The surface that this nanobody covered was made mostly of β-strands, where hydrophobic side chains lay among polar and charged ones. It belonged to a ribosome-associated heat shock protein from Thermotogota, implicated in recycling of the 50S subunit. All structures and binding effects described here were computed, and none was measured in an experiment.

Target sequence: MRLDKFLKTNRIIKRRTVAQEVAKAGLVKKDGRILKPSYEVKPGDILEVSYGRRTLKILVTDDMKYQILEERFRGDEDEESN

Starting nanobody: QVQLQESGGGLVQAGGSLRLSCAASGRSFSSYNMGWFRQAPGKEREFVAAVNKSGSRTYNADSVKGRFTISRDNAKNTVSLQMNSLKPEDTAVYYCAALVDGGPYGGQNAYWGQGTQVTVSS

Predicted complex (target, then binder):
């Protein structure tokens, strides 16, 4: 399943075109690596999704759903660059 | 609404093994995916392993793949972490967690235990 479809299907990002834009902006990562909207999501992937005022770390499950591992809000996201 | 208590931590030499256990009390243990997390001094808490509700599917962080095995027993309301080939870098407080389904508004993402110390000496 494409990353943009995965994010939309799981309602992590409501609209697929927004999910594409978020991924293109470098706001979806696996192990610190930026993922393209076309990335093939696999069970066991741990993804970081930054959208709006929140950053989610999620585990992709074998039913192509997810489990939240960590959630952060507002102000702490910028520390990643240092 | 679930209470978690970890046990089995201790001091172990590098290359050794240790088995952590987590006892759950309260409602609906089988309704949660379960996980182990760890926090070393001066570091953020990090994901170690998770197991789905039925126990049929497990997930491991890359740093522990091939060395750690999570399992659960829904009849006994327990989750376990078998840790083999331990390294000094595995030294941390280990937390059991009952993982809460993702929601559109955020909030609590897990119910946490109090933690058990694991120390791996060289």
């Amino acid at each position: 399943m494409r990353l943009d479809k995965f994010l939309k299907t799981n309602r992590i990002i409501k609209r697929r075109t927004v999910a594409q834009e978020v991924a293109k902006a470098g706001l979806v990562k696996k192990d610190g690596r930026i993922l393209k909207p076309s990335y093939e999501v696999k069970p066991g992937d741990i993804l970081e999704v930054s959208y709006g005022r929140r950053t989610l770390k999620i585990l992709v499950t074998d039913d192509m759903k997810y489990q939240i591992l960590e959630e952060r809000f507002r102000g702490d996201e910028d520390e990643e660059s240092n | 609404q679930v209470q978690l208590q970890e046990s089995g931590g201790g001091l172990v030499q590098a290359g050794g093994s240790l088995r952590l256990s987590c006892a759950a009390s309260g409602r609906s243990f089988s309704s949660y995916n379960m996980g182990w997390f760890r926090q070393a001094p001066g570091k953020e808490r990090e994901f170690v392993a998770a197991v789905n509700k039925s126990g049929s599917r497990t997930y491991n962080a890359d740093s522990v793949k091939g060395r750690f095995t999570i399992s659960r027993d829904n009849a006994k309301n327990t989750v376990s972490l078998q840790m083999n080939s331990l390294k000094p870098e595995d030294t941390a407080v280990y937390y059991c967690a009952a993982l809460v389904d993702g929601g559109p508004y955020g909030g609590q993402n897990a119910y946490w235990g109090q933690g058990t110390q694991v120390t791996v000496s060289s």

Numbering runs sequentially along each chain and follows no antibody scheme. At the start, the binder's framework residues Phe37 and Phe47 lay against target Leu69, and its Asn33, Leu99 and Val100 converged on target Gln67. Each candidate was made from the running best, initially this design.

## Candidate 1: N33T

In CDR1, N33T replaced an asparagine that hydrogen-bonded to target Gln67. Predicted affinity was about the same, and the substitution was dropped. The threonine rested against Gln67, while binder Val100 gained a backbone hydrogen bond with target Ile68, which may have offset the lost bond.

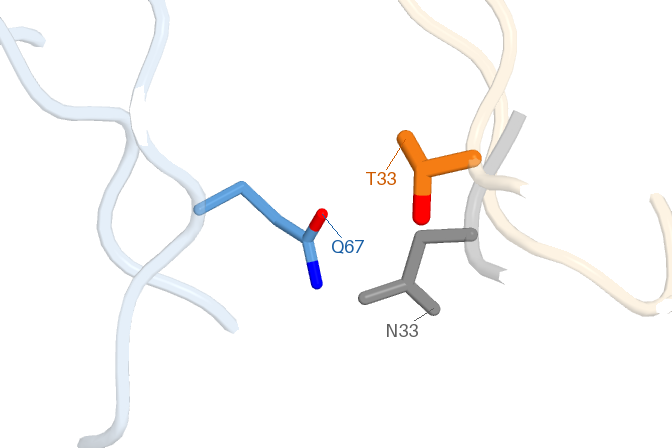
N33T beside target Gln67, with the old side chain in gray, the new one in orange and the target in blue. Dashes in these pictures mark polar contacts in a single prediction; a bond that most other predictions lack is treated as absent in the text.

## Candidate 2: P104G

P104G removed a CDR3 proline that only grazed target Arg54. This left predicted affinity essentially unchanged, so proline stayed. The glycine made no lasting contact with the target, suggesting that the ring had contributed little and extra flexibility offered no advantage.

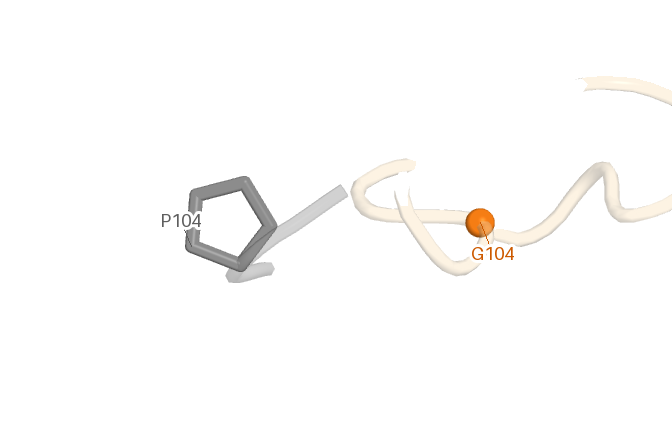
P104G, with the old binder laid onto the new pose and no target residue near enough to draw.

## Candidate 3: N52M

Asn52 in CDR2 was in marginal contact with target Asp62 before the substitution N52M. Predicted affinity was higher, and this candidate became the running best. The methionine only brushed target Thr61, too little to explain the gain, although a flexible, nonpolar side chain may have been easier to shield from water than an amide.

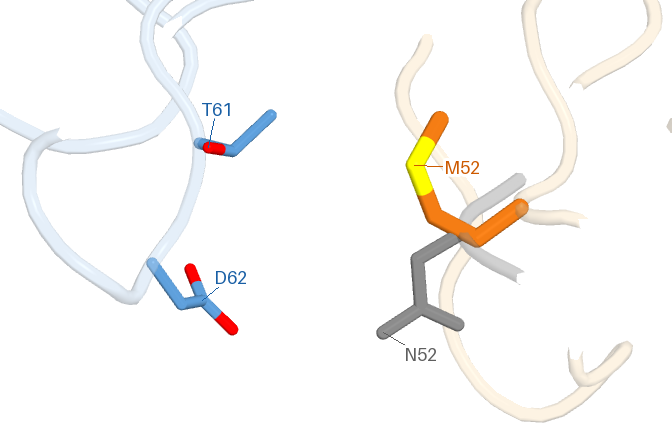
N52M with target Thr61 and Asp62.

## Candidate 4: R57D

R57D reversed the charge of a CDR2 arginine that lay against target Asp62 and formed a salt bridge with it. Predicted affinity hardly moved, and arginine was retained. The new aspartate sat near the like charge of Asp62. Such tolerance suggested that the salt bridge was worth little, as is common where water screens charges.

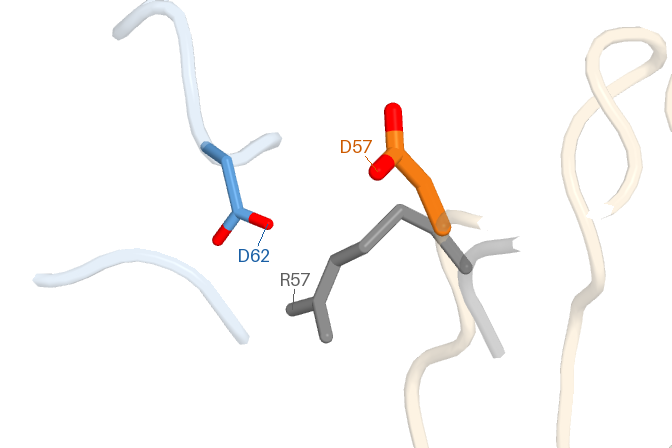
R57D with target Asp62.

## Candidate 5: L99I

In CDR3, L99I exchanged a leucine resting on target Gln67 for its isomer. Predicted affinity was far lower, and leucine was kept. The variant could not be placed reliably on the target, so its contacts were unknown. Isoleucine branches closer to the backbone, and that difference in shape may have disturbed the fit despite similar hydrophobicity.

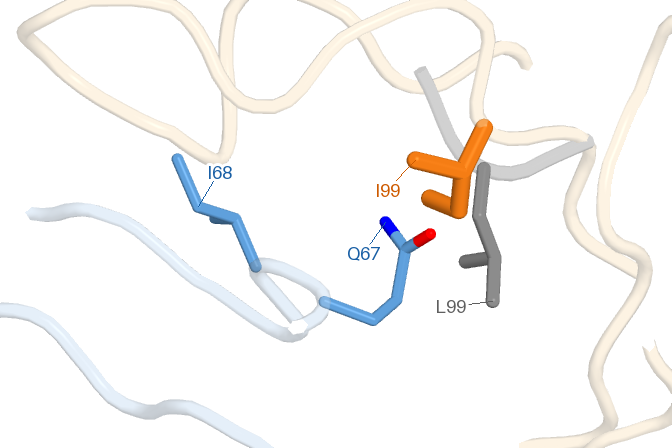
L99I laid onto the earlier design's pose, with target Gln67 and Ile68.

## Candidate 6: P104S

Binder Pro104, which in the running best lay against target Arg11, became serine in P104S. With predicted affinity about level, the substitution was set aside. The serine skimmed target Glu71, and binder Tyr105 settled against target Phe73, so the loop seemed to trade one modest contact for another.

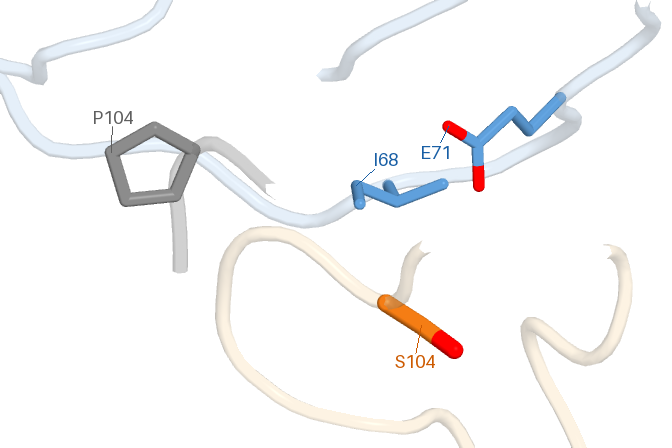
P104S with target Ile68 and Glu71, the old binder laid onto the new pose.

## Candidate 7: G102Y

G102Y put an aromatic ring on a CDR3 glycine whose backbone hydrogen-bonded to target Tyr66. No appreciable change in predicted affinity followed, and the running best stood. The tyrosine made only glancing contact with target Tyr66 and Ile68, and the hydrogen bond was absent. The ring was apparently accommodated without fitting closely.

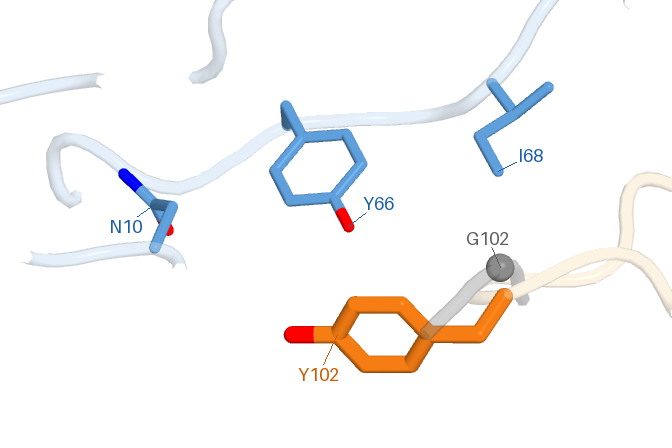
G102Y with target Asn10, Tyr66 and Ile68.

## Candidate 8: Q108H

Q108H altered a CDR3 glutamine that had no persistent contact with the target. Predicted affinity was similar, and the histidine was not adopted. It just reached target Glu71, probably from too peripheral a position to matter.

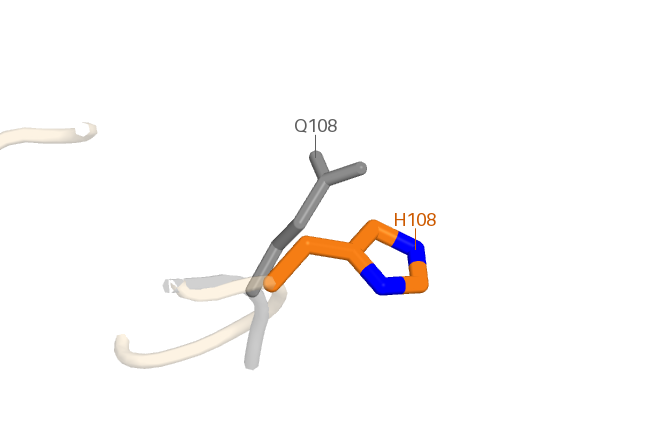
Q108H, with no target residue near enough to draw.

## Candidate 9: P104V

P104V placed a branched, hydrophobic side chain where the binder's proline met target Arg11. The candidate roughly matched the running best in predicted affinity and was not kept. Valine touched target Glu71 only lightly and seemed to find no nonpolar surface to cover.

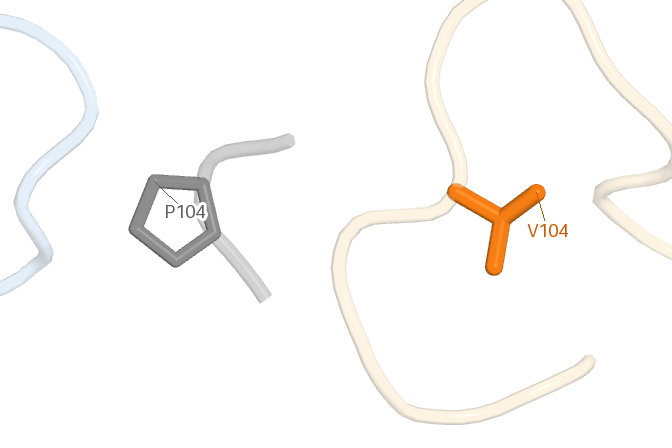
P104V, with the old binder laid onto the new pose and no target residue within drawing range.

## Candidate 10: P104Y

With P104Y, the same proline next to target Arg11 gave way to tyrosine. Predicted affinity again held steady, and proline remained. The tyrosine found no stable partner. Since glycine, serine and valine had also been neutral, this position probably contributed little to the interface.

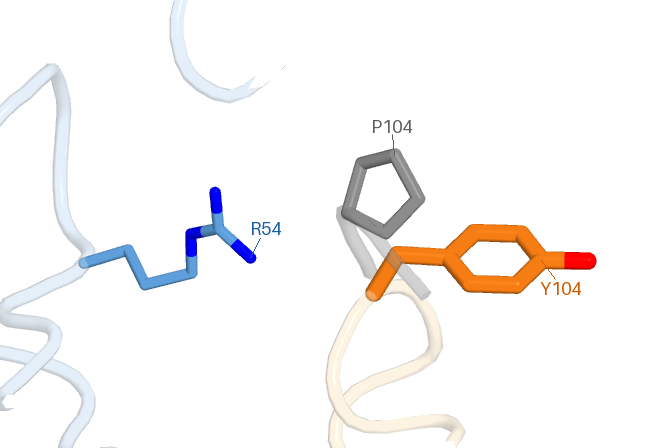
P104Y with target Arg54, the old binder laid onto the new pose.

## Candidate 11: Y59E

Y59E replaced a CDR2 tyrosine that lay against target Gly44 and Leu59 and hydrogen-bonded to the backbone of target Asp62. Predicted affinity was far higher, and Y59E joined N52M in the running best.

The binder shifted on the target, with the glutamate against target Ile46. Binder Phe47 gained packing and a backbone hydrogen bond with target Glu70. Less favorably, binder Glu46 approached the like charge of Glu70, and binder Val100 lost its backbone hydrogen bond to target Gln67. The gain may therefore have come from the new seating as a whole more than from the glutamate's charge.

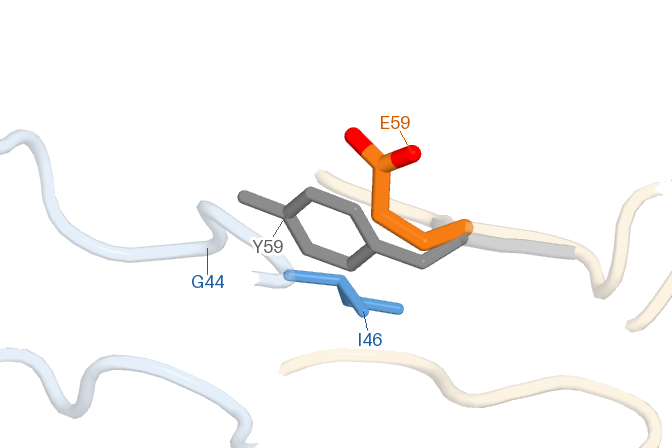
Y59E with target Gly44 and Ile46, the old binder laid onto the new pose.

## Candidate 12: L99Y

Binder Leu99 now both rested on target Gln67 and hydrogen-bonded to it through its backbone, and L99Y made it aromatic. The result was a much lower predicted affinity, so the candidate was discarded. No dependable binding arrangement emerged, possibly because the rigid ring was too large for the space that leucine filled.

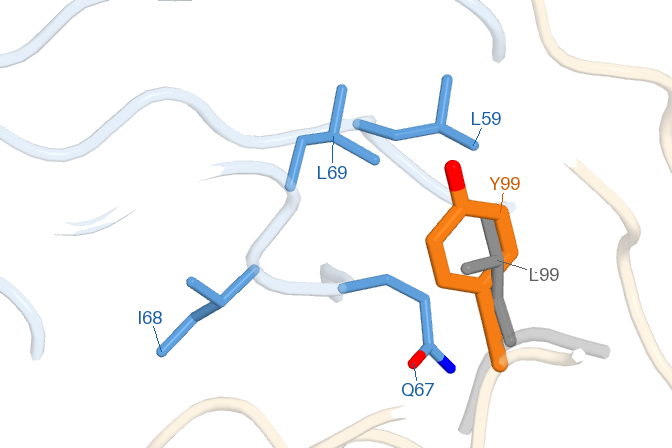
L99Y with target Leu59, Gln67, Ile68 and Leu69.

## Candidate 13: G107R

G107R added a long, positive side chain to a CDR3 glycine in faint contact with target Ile68 and Glu71. Predicted affinity stayed about where it was, and glycine was retained. The arginine grazed target Tyr66 and Ile68 but formed no salt bridge with Glu71, so its charge apparently went unused.

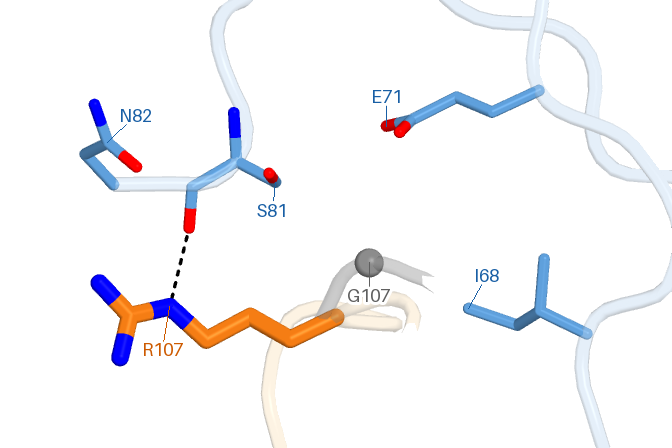
G107R with target Ile68, Glu71, Ser81 and Asn82.

## Candidate 14: L99R

L99R introduced a charge at the binder leucine that lay against target Gln67 and bonded to it. Predicted affinity came out far lower, and leucine stayed. The placement of this variant was too uncertain for contacts to be read. As with isoleucine and tyrosine, a mismatch in shape was plausible, perhaps compounded by the cost of burying a charge.

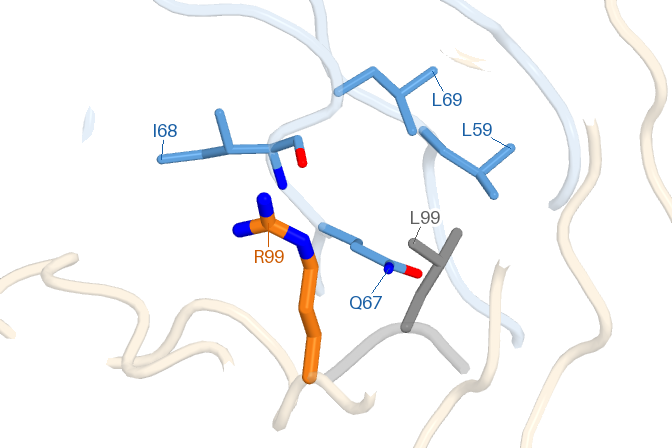
L99R with target Leu59, Gln67, Ile68 and Leu69.

## Candidate 15: N33D

Binder Asn33 lay against target Leu59 and Gln67 and hydrogen-bonded to the latter; N33D turned its amide into a carboxylate. Predicted affinity was much lower, and the substitution was rejected.

Aspartate kept a hydrogen bond to Gln67 but lost the packing. The backbone bond to Gln67 passed from binder Leu99 to binder Asp101, which lost contact with target Lys65, while binder Glu59 met target Leu59. Because uncharged threonine had been tolerated in the starting design, the likely problem was a negative charge beside a hydrophobic patch.

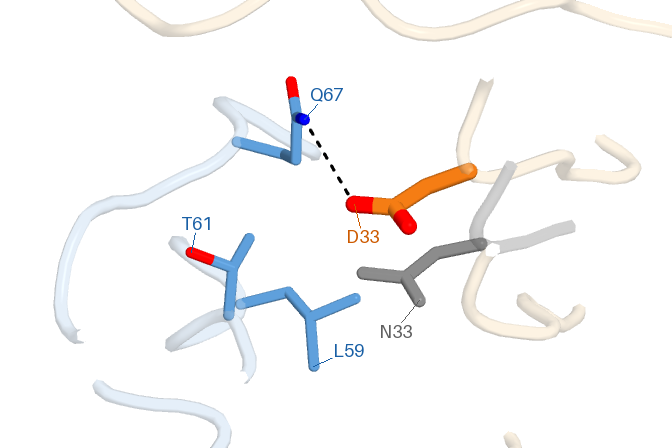
N33D with target Leu59, Thr61 and Gln67.

## Candidate 16: L99F

L99F put a nonpolar ring in place of the binder leucine that contacted target Gln67 through both side chain and backbone. Predicted affinity was far lower, leaving the running best unchanged.

Phenylalanine still lay against Gln67, but the backbone hydrogen bond was gone. CDR2 gained contacts with target Asp62 and Leu59, whereas binder Phe47 and Asp101 lost their packing against target Glu70 and Lys65, respectively. Taken together, the substitutions at position 99 implied a need for leucine's particular shape.

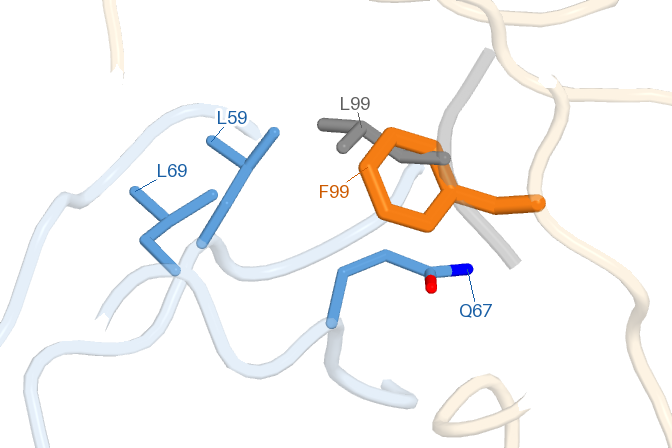
L99F with target Leu59, Gln67 and Leu69.

## Candidate 17: G102A

G102A added a methyl group to the CDR3 glycine whose backbone hydrogen-bonded to that of target Tyr66. Predicted affinity was higher, and the substitution was carried forward.

Alanine preserved the bond and nestled against target Tyr66 and Ile68. Binder Arg57 gained a salt bridge with target Asp45, and binder Leu99 reached target Leu69, although binder Gly103 lost a backbone bond to Tyr66 and binder Pro104 left target Arg11. Unlike the tyrosine tried on an earlier design, alanine seemed small enough to add packing without displacing the backbone pairing.

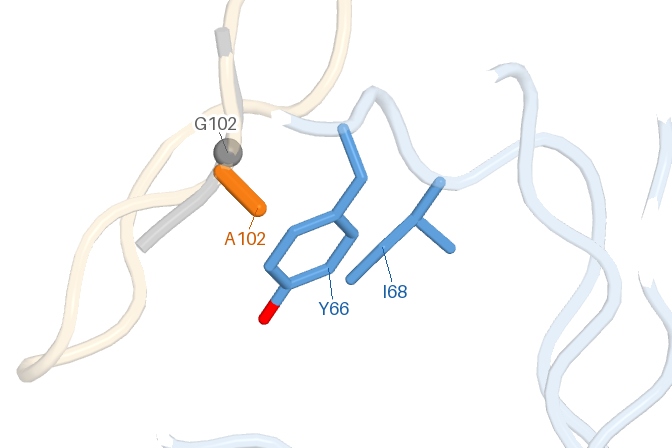
G102A with target Tyr66 and Ile68.

## The final design and the target's preferences

The best design overall was candidate 17, which carried N52M, Y59E and G102A. Its predicted affinity was far higher than that of the start, and its interface was modelled with confidence.

Final nanobody: QVQLQESGGGLVQAGGSLRLSCAASGRSFSSYNMGWFRQAPGKEREFVAAVMKSGSRTENADSVKGRFTISRDNAKNTVSLQMNSLKPEDTAVYYCAALVDAGPYGGQNAYWGQGTQVTVSS

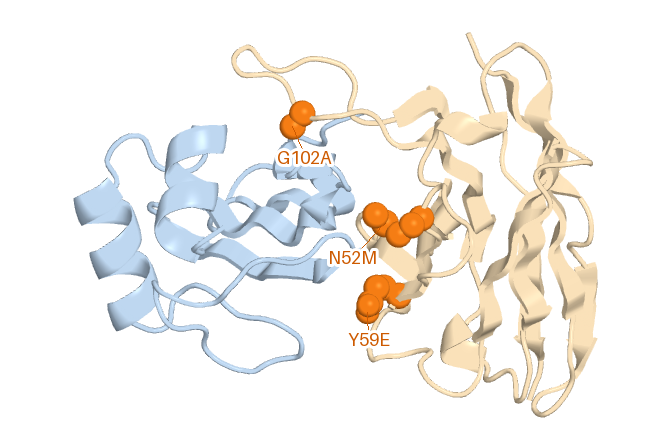
The whole final complex, with the target in pale blue, the binder in pale orange and the side chains that differ from the start as orange spheres.

The predictions favored a binder fitted closely along the target strand from Lys65 to Arg72. Around target Gln67, they favored leucine at binder position 99 and a small, uncharged residue such as asparagine at 33. Alanine at 102 combined backbone pairing with packing against target Tyr66 and Ile68. The binder's Phe37 and Phe47 covered target Leu69, and its Glu44 paired with target Arg72, though none of these was varied.

In CDR2, the predictions preferred methionine at 52, which finally lay against target Pro43, Gly44, Leu59 and Thr61, and glutamate over tyrosine at 59, beside target Ile46. The substitutions tried at binder positions 57, 104, 107 and 108 made little difference. The changes to avoid, on these predictions, were a negative charge at 33 and a β-branched, aromatic or positively charged replacement for Leu99.